Side-chain changes in a nanobody against a YciI family protein

The target is a YciI family protein from Amycolatopsis.

Target sequence: MWYLTIQRWTGDRQKALSELVEDHLAWMAEQLRAGNVLLAGPSADMELGIVVFRAENQAEADELCRADPFVAAGYREFDLIAWDVHQLFGVNASRLPPRTGNSTGPGS

Starting nanobody (VHH), numbered sequentially along the chain: QVQLVESGGGSVQAGGSLRLSCAASGQTLSNLNLGWFRQAPGKEREGVAALLPSFGFTYYADSVKGRFTVSLDNAKNTVYLQMNSLKPEDTALYYCAAAGALSFPKLDPSKYDYWGQGTQVTVSA

Predicted starting complex, target first:
Amino acid sequence: MWYLTIQRWTGDRQKALSELVEDHLAWMAEQLRAGNVLLAGPSADMELGIVVFRAENQAEADELCRADPFVAAGYREFDLIAWDVHQLFGVNASRLPPRTGNSTGPGS
Amino acid sequence: QVQLVESGGGSVQAGGSLRLSCAASGQTLSNLNLGWFRQAPGKEREGVAALLPSFGFTYYADSVKGRFTVSLDNAKNTVYLQMNSLKPEDTALYYCAAAGALSFPKLDPSKYDYWGQGTQVTVSA
């Protein structure tokens, strides 16, 4: 099952980074090595963290998010959405066509 | 592999402003930790500013805090350093640098993997 998490800072970001960033980076590296993370990155304004990942169920997904040292220490909070992915565009999804807005079909 | 090219250096009188640019090719800068460094003649290279997009945070050397601002333009794949209220002691060769996203390099030059060639900034009294 796929999950979307949206993470935000709720505590002192500078203090969290100074105290916990090494633990957080280790936690992220483990998730990447385990092959659970499909997509990860900040929002364009850098205020949110967004991760798409797989888990067996919502309880496991919730436990994975809560194991982030920033979350466990109360510096970040998260929303968790179970995502039933109906459409996946293989290679084309990695290089999307130009936006056409009201196009009635594929661009020329 | 990232290629970094700085521009926007030059000569200015004290109190003036300059904006440095660092254009990148080969990789998207928002996927990297970014830094500005400088080296004056006879001195060691020092960190000036860093932008860590994954953490939404910036670092500034105490000597430039409040005067310099680092920013990223994703559409142009370019990082900027806006330098205001320039002083003669800001005179140096300025470098753009990048490091991988799973790192926390801050202002430590030894933690950056990719470097530009530098652009000269000269501030006259």
């Amino acid at each position: 099952m796929w999950y979307l998490t949206i993470q935000r800072w709720t505590g002192d970001r500078q203090k969290a980074l100074s105290e916990l960033v090494e633990d957080h980076l280790a936690w992220m590296a483990e998730q990447l090595r385990a092959g659970n993370v499909l997509l990860a990155g900040p929002s364009a304004d850098m205020e949110l963290g967004i991760v798409v990942f797989r888990a067996e169920n919502q309880a496991e997904a919730d436990e994975l998010c809560r194991a982030d040292p920033f979350v466990a220490a109360g510096y970040r909070e998260f929303d968790l959405i179970a995502w039933d992915v109906h459409q996946l565009f293989g290679v084309n999804a990695s290089r999307l066509p130009p936006r056409t807005g009201n196009s009635t079909g594929p661009g020329s | 592999q990232v290629q970094l090219v700085e521009s926007g250096g030059g000569s200015v009188q004290a109190g003036g402003s300059l904006r440095l640019s660092c254009a990148a090719s080969g990789q998207t800068l928002s996927n990297l930790n970014l830094g500005w460094f400088r080296q004056a003649p006879g001195k060691e290279r020092e960190g000036v500013a860093a932008l860590l997009p994954s953490f939404g945070f910036t670092y500034y050397a105490d000597s430039v805090k409040g005067r310099f601002t680092v920013s990223l333009d994703n559409a142009k794949n370019t990082v900027y350093l806006q330098m205001n209220s320039l002083k003669p002691e800001d005179t140096a060769l300025y470098y753009c640098a990048a490091a991988g996203a799973l790192s926390f390099p801050k202002l430590d030059p030894s933690k950056y993997d990719y470097w530009g060639q530098g652009t000269q900034v000269t501030v006259s009294a």

However plausible they look, the structures and binding effects described here are computed, not measured.

Round 1. The nanobody receives Leu51→Phe + Tyr59→Lys, both in CDR2. Leu51 rests against target Met46, while Tyr59 has no lasting contact. The pair comes out behind in the prediction, and the starting design remains the template on which changes are made. The variant cannot be placed reliably on the target. Crowding by the phenyl ring and loss of the tyrosine are both possible causes.

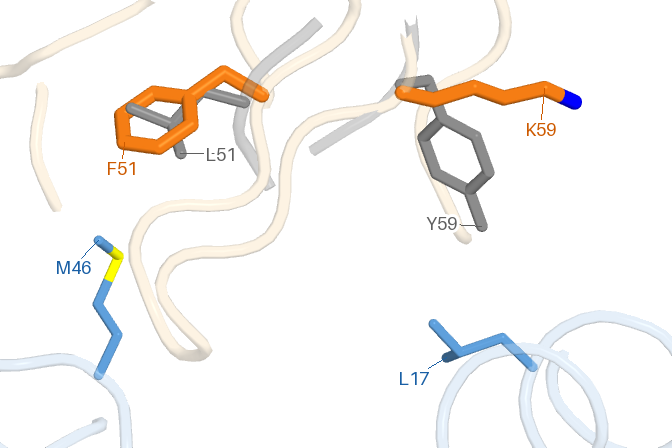
Leu51→Phe + Tyr59→Lys overlaid on the starting pose near Leu17 and Met46, with old side chains gray, new ones orange and target residues blue. These views use one predicted model apiece and draw its polar contacts as dashes; the text counts only contacts that most of the models share.

Round 2. Pro53→Thr + Pro105→Arg replaces a CDR2 proline lying against target Met46 and a CDR3 proline with no regular partner. The variant is predicted to bind more tightly and becomes the template. Thr53 only grazes Met46, Arg105 brushes target Glu22, and binder Leu52 now meets target Val21. The loops may settle differently without their prolines, but neither change can be credited alone.

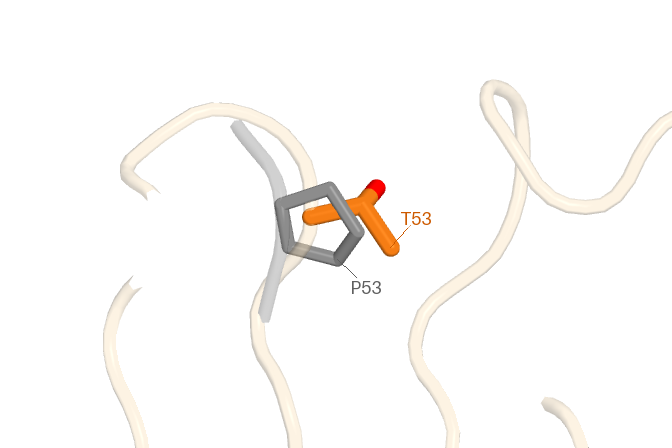
Pro53→Thr, with the earlier binder overlaid on the new pose and no target residue near enough to draw.

Round 3. Ser54→Asp alters a CDR2 residue at the fringe of target Pro42 and Met46. The change is predicted to be tolerated, without gain, and is not kept. Asp54 sits more closely against Pro42, and binder Arg105 against target Glu22, but these closer contacts apparently add little.

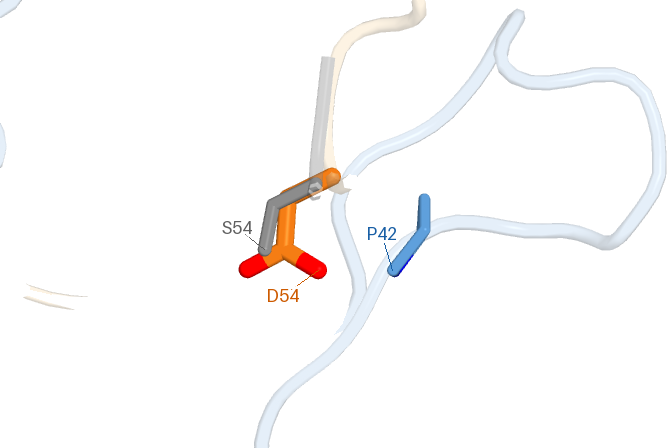
Ser54→Asp beside target Pro42.

Round 4. Phe55→Leu + Leu102→Trp shrinks one hydrophobic side chain and enlarges another. In CDR2, Phe55 lies among target Trp9, Leu17, Val21, His24 and Phe70; in CDR3, Leu102 covers target Met28, Ala29 and Leu32. Weaker binding is predicted, so the template stands. Leu55 retains only Leu17 and Phe70, while Trp102 exchanges Ala29 for Leu25, and binder Phe57 gains target Gln14. Leucine probably underfills the space the ring occupied, though the tryptophan may also carry a cost.

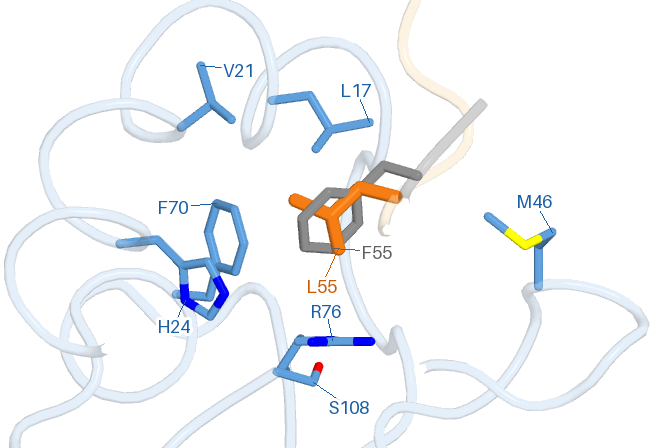
Phe55→Leu among target residues including Leu17, Val21, His24 and Phe70.

Round 5. Leu52→Trp + Phe55→Leu changes the leucine beside target Val21 together with the ring in the pocket around target Trp9 and Phe70. This variant comes out far behind in the prediction and is dropped. No dependable binding arrangement emerges. A bulky indole at position 52 may obstruct the loop just as the smaller residue at 55 loosens its hold.

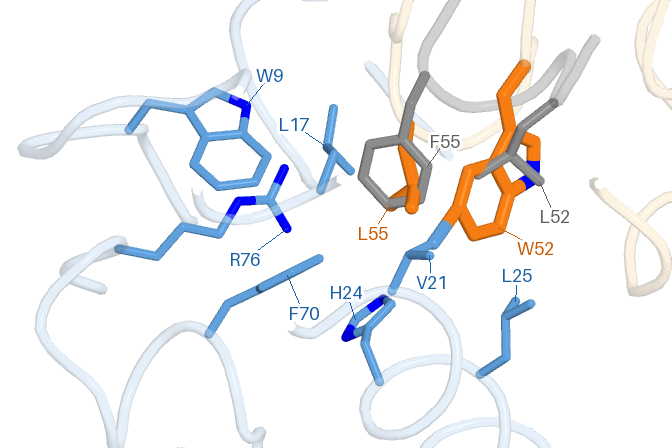
Leu52→Trp + Phe55→Leu with target Trp9, Leu17, Val21, His24, Leu25, Phe70 and Arg76.

Round 6. Ser54→Gly removes the side chain that skims target Pro42 and Met46. The prediction is essentially unchanged, and the template keeps serine. Glycine makes the same faint contacts, while binder Phe57 and Arg105 settle against target Gln14 and Glu22, respectively. Taken with the aspartate result, this suggests that the serine hydroxyl contributes little here.

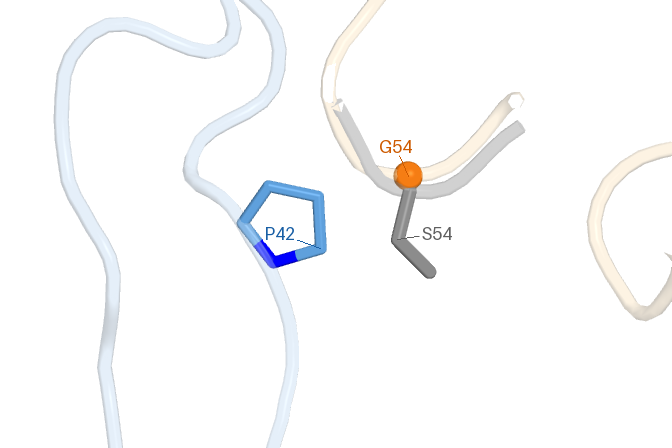
Ser54→Gly next to target Pro42.

Round 7. In Leu52→Ile + Ala101→Phe, the original leucine contacts target Val21, and the CDR3 alanine just reaches target Leu25. The pair comes out level in the prediction and is not adopted. Ile52 preserves the Val21 contact, as suits a similar aliphatic group, and Phe101 still only skims Leu25. Binder Phe57 meets target Gln14, and hydrogen bonds join binder Tyr59 to the target Leu17 backbone and the binder Lys106 backbone to target Glu22, all without net benefit.

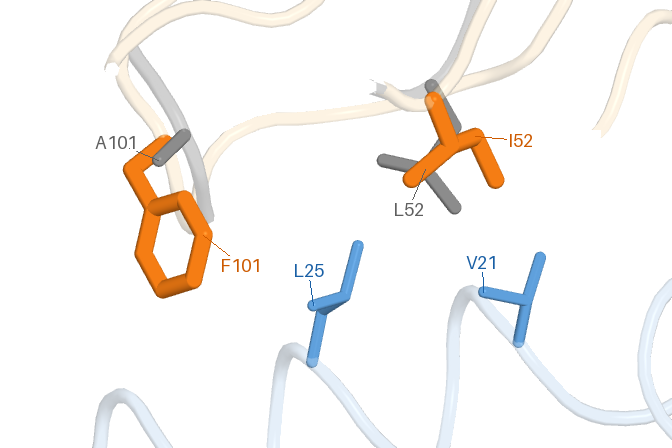
Leu52→Ile + Ala101→Phe with target Val21 and Leu25.

Round 8. Phe55→Tyr + Lys106→Ala adds a hydroxyl to the ring in the target's Trp9 and Phe70 pocket and truncates a CDR3 lysine in glancing contact with target Ser18 and Glu22. The combination is predicted to be severely damaging and is discarded. Its position on the target is uncertain. Burying a hydroxyl among largely nonpolar groups could be costly, as could removing a positive charge near Glu22; this round does not separate the two.

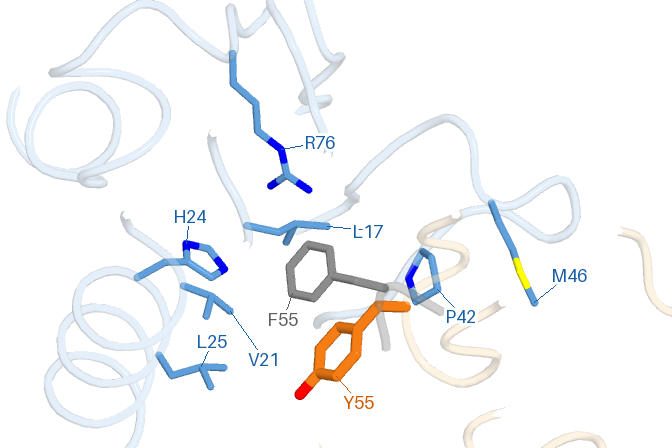
Phe55→Tyr with target residues including Leu17, Val21, His24 and Leu25.

Round 9. Ser54→Asp + Arg105→Met involves two light contacts, the serine's with target Pro42 and Met46 and the arginine's with target Glu22. Predicted binding stays about the same, and the template is retained. Asp54 lies against Pro42 and Met105 against Glu22, while binder Phe57 shifts from target Ser18 to Gln14. A positive charge at position 105 therefore seems dispensable.

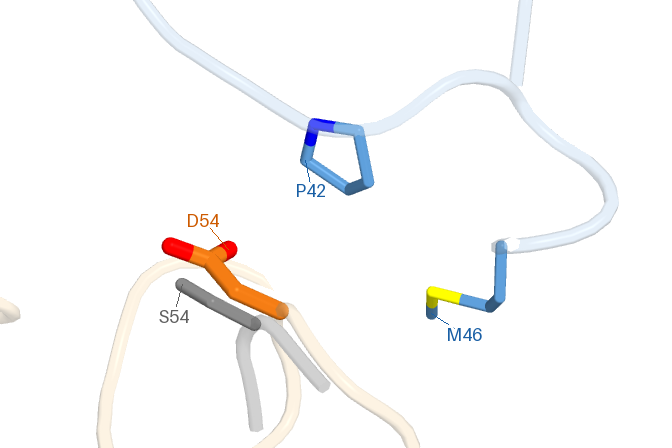
Ser54→Asp with target Pro42 and Met46.

Round 10. Gly56→Asp + Lys106→Arg changes a CDR2 glycine at the edge of target Met46 and the lysine that brushes target Ser18 and Glu22. The pair is predicted to be advantageous, and both changes enter the template. Asp56 has no persistent contact, but Arg106 forms a salt bridge with Glu22 and a hydrogen bond to the Ser18 backbone. Its broad guanidinium group can link sites a helical turn apart, which makes it the likelier contributor, although Asp56 cannot be excluded.

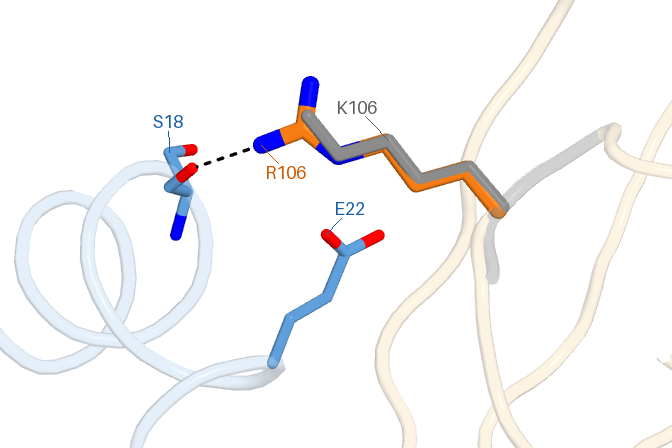
Lys106→Arg near target Ser18 and Glu22, with the earlier binder overlaid on the new pose.

Round 11. Arg105→Pro restores the starting residue where arginine now leans on target Glu22. The reversal is predicted to be tolerated but brings no gain, so arginine stays. Pro105 has no steady partner, and binder Phe104 loses its contact with target Leu25. Neither lost contact appears essential in this template.

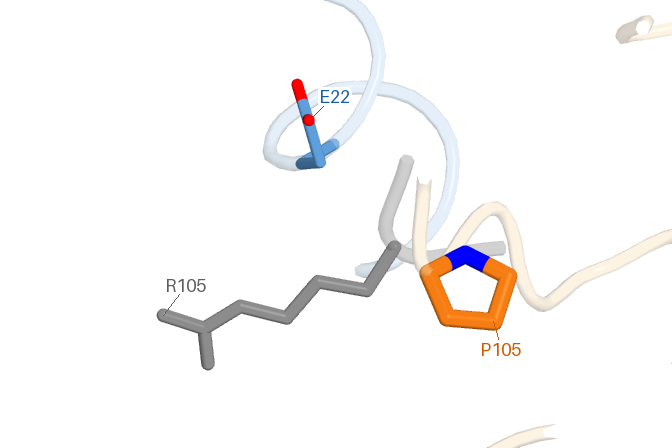
Arg105→Pro beside target Glu22.

Round 12. Asn33→Gly removes a CDR1 side chain that has no sustained contact with the target. The variant comes out ahead in the prediction and becomes the template. Gly33 also lacks a partner, but binder Arg106 now lies against target Glu22 and adds a hydrogen bond to it through its own backbone. The effect is presumably indirect, with the vacated space or extra flexibility letting CDR3 seat more closely.

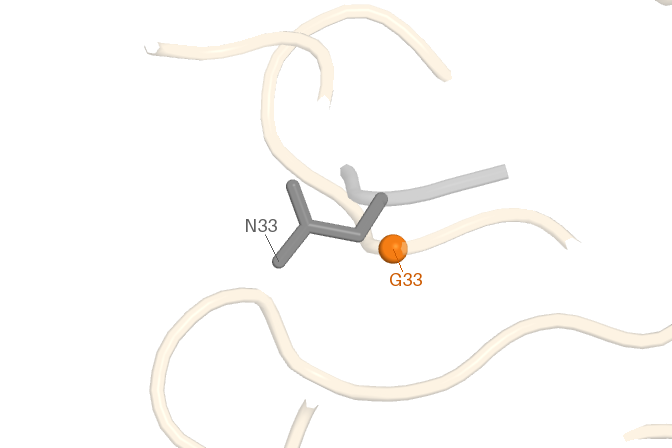
Asn33→Gly, with no target residue close enough to show.

Round 13. Thr53→Pro + Ser103→Gly replaces the threonine grazing target Met46 and a CDR3 serine without a regular contact. The result is level in the prediction, and neither change is kept. Pro53 touches Met46 just as lightly, and Gly103 finds no partner. Each proline removed in round 2 has now returned without clear cost, so the source of that earlier gain remains unresolved.

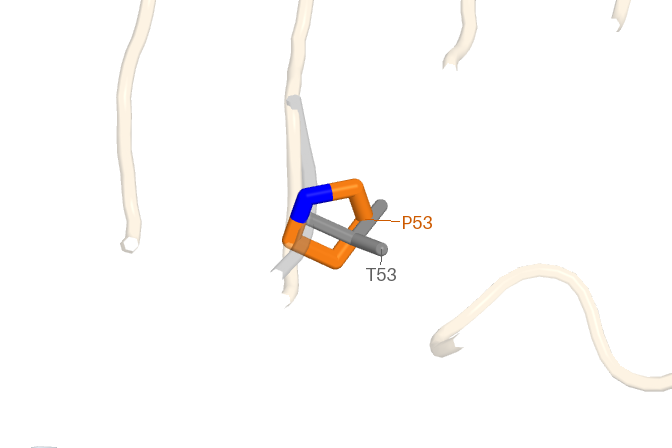
Thr53→Pro, with no target residue within drawing range.

Round 14. Asn31→Arg puts a long, charged side chain at a CDR1 position that does not steadily engage the target. It is predicted to be neutral, and the template is unchanged. Arg31 makes no lasting contact either, suggesting that added charge is of little use without a partner in reach.

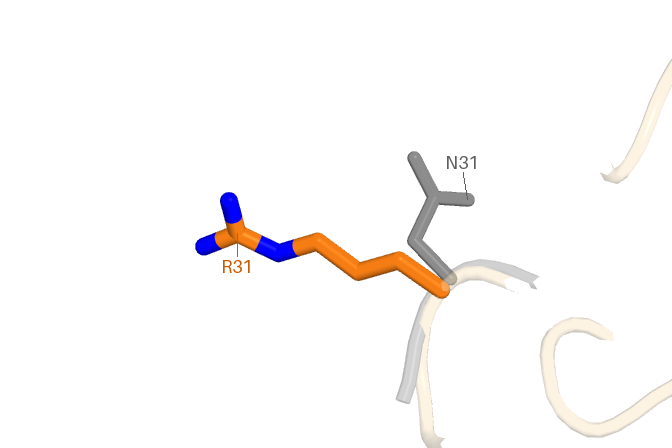
Asn31→Arg, with no target residue near enough to appear.

Round 15. Thr28→Pro constrains the backbone at another CDR1 site with no stable target contact. The prediction hardly moves, and threonine is retained. Proline likewise stays out of the interface, and the loop seems able to accommodate its ring.

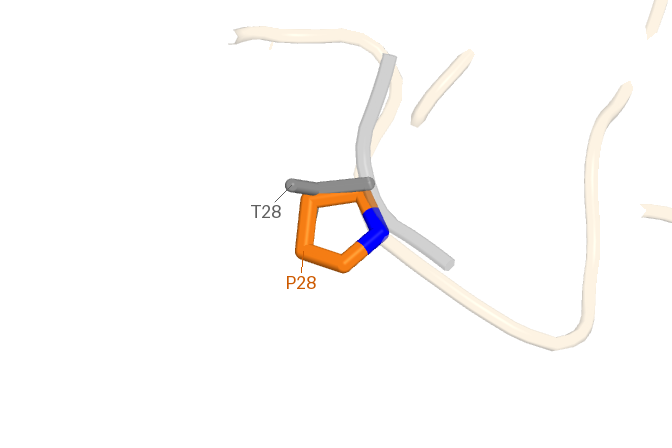
Thr28→Pro, with the target too distant to draw.

Round 16. Leu52→Gly + Phe57→Gln changes two CDR2 residues, of which Leu52 now rests on target Leu25 and Phe57 on target Leu17 and Val21. The variant is predicted to bind much more weakly and is set aside. No trustworthy model of its complex results. Deleting one hydrophobic side chain and making the other polar probably strips cover from the nonpolar face of the target helix, though the share of each is unknown.

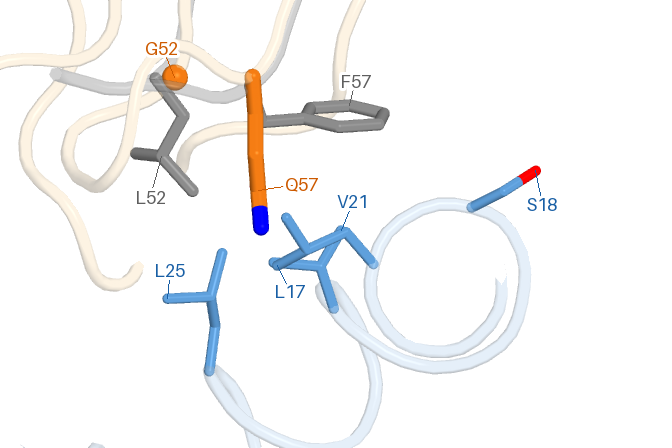
Leu52→Gly + Phe57→Gln overlaid on the template's pose, with target Leu17, Ser18, Val21 and Leu25.

Round 17. Leu102→Ala shortens the CDR3 side chain that spans target Leu25, Met28 and Ala29. This single change is predicted to be highly damaging, and leucine stays. Ala102 makes only marginal contact with Leu25 and Ala29 and no longer reaches Met28. A methyl group appears too small to cover this hydrophobic patch, marking Leu102 as a likely anchor.

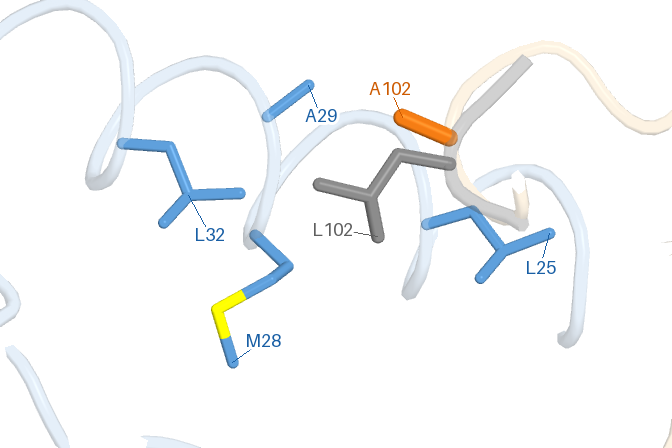
Leu102→Ala facing target Leu25, Met28, Ala29 and Leu32.

Round 18. Arg106→Ser replaces the residue that hydrogen-bonds to the target Ser18 backbone and holds target Glu22 through a salt bridge, close packing and a backbone hydrogen bond. Serine comes out behind in the prediction and is not carried forward. It still hydrogen-bonds to Glu22, but the charge pairing and the link to Ser18 are gone. Reach and charge both seem to matter here.

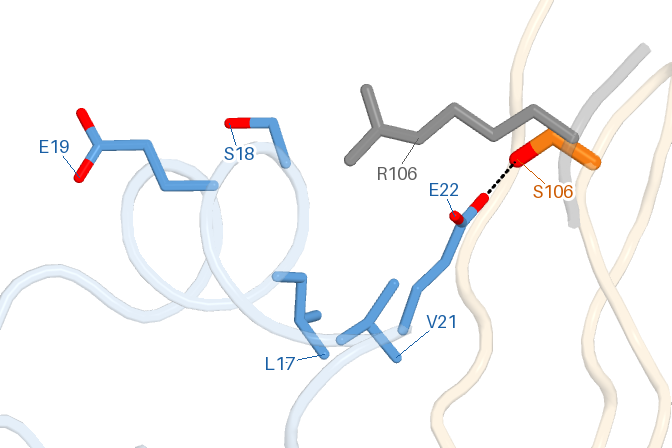
Arg106→Ser with target Leu17, Ser18, Glu19, Val21 and Glu22.

Round 19. Ser54→Gly + Ala101→Phe revisits the serine bordering target Pro42 and Met46 and the alanine bordering target Leu25. The pair is predicted to bind more weakly, leaving the template in place. Gly54 keeps the faint contacts, Phe101 presses against Leu25, and binder Asp56 meets Met46. These contacts do not explain the loss. Both changes appeared in neutral variants of an earlier template, so their effects may depend on context.

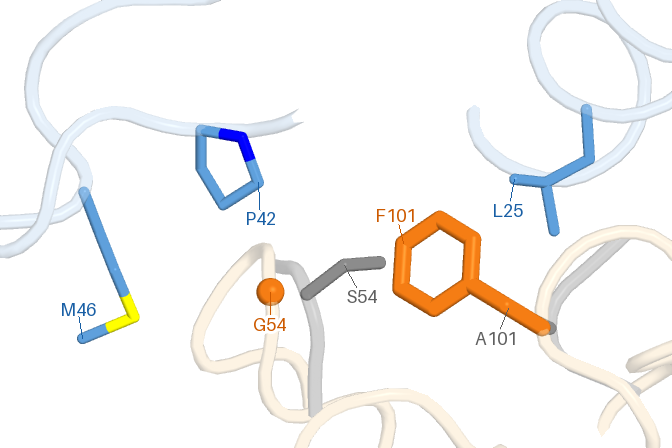
Ser54→Gly + Ala101→Phe with target Leu25, Pro42 and Met46.

The best design overall is the template from round 12, carrying Asn33→Gly + Pro53→Thr + Gly56→Asp + Pro105→Arg + Lys106→Arg. It comes out far ahead of the starting nanobody in the prediction, and its interface is modelled with confidence.

Final sequence: QVQLVESGGGSVQAGGSLRLSCAASGQTLSNLGLGWFRQAPGKEREGVAALLTSFDFTYYADSVKGRFTVSLDNAKNTVYLQMNSLKPEDTALYYCAAAGALSFRRLDPSKYDYWGQGTQVTVSA

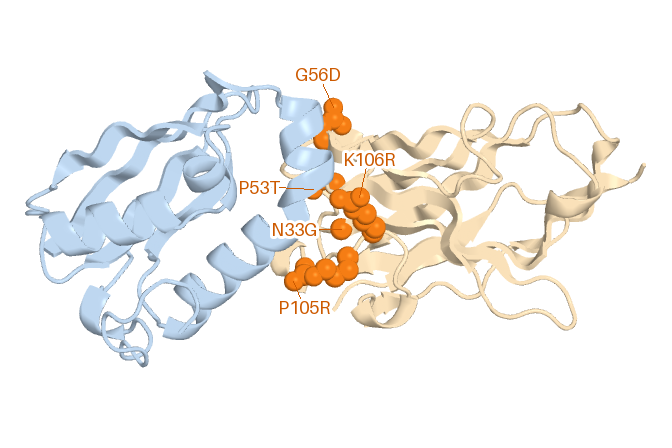
The whole final complex, with the target pale blue, the binder pale orange and side chains that differ from the start as orange spheres.

Against this target, the predictions favor hydrophobic cover along a helical surface, with a charged interaction beside it. Binder Phe55 occupies the pocket of target Trp9, Leu17, Val21, His24 and Phe70, and binder Leu102 covers target Leu25, Met28 and Ala29. The binder's Leu52 and Phe104 add cover over target Leu25, and its Phe57 over target Leu17 and Val21. Arginine is favored at binder position 106, where it reaches both target Glu22 and the Ser18 backbone. Glycine is favored at binder position 33, apparently for an indirect role.

The clearest changes to avoid are shortening binder Leu102 to alanine and Arg106 to serine, each unfavorable on its own. The predictions also favor keeping Phe55 and Phe57, with leucine or isoleucine at 52, and leaving Leu51 and Tyr59 alone, although this evidence comes from paired changes. Binder positions 28, 31, 54 and 105 accept the single substitutions tried, but a change tolerated in one template needs checking again in another, and extra contacts alone do not ensure tighter predicted binding.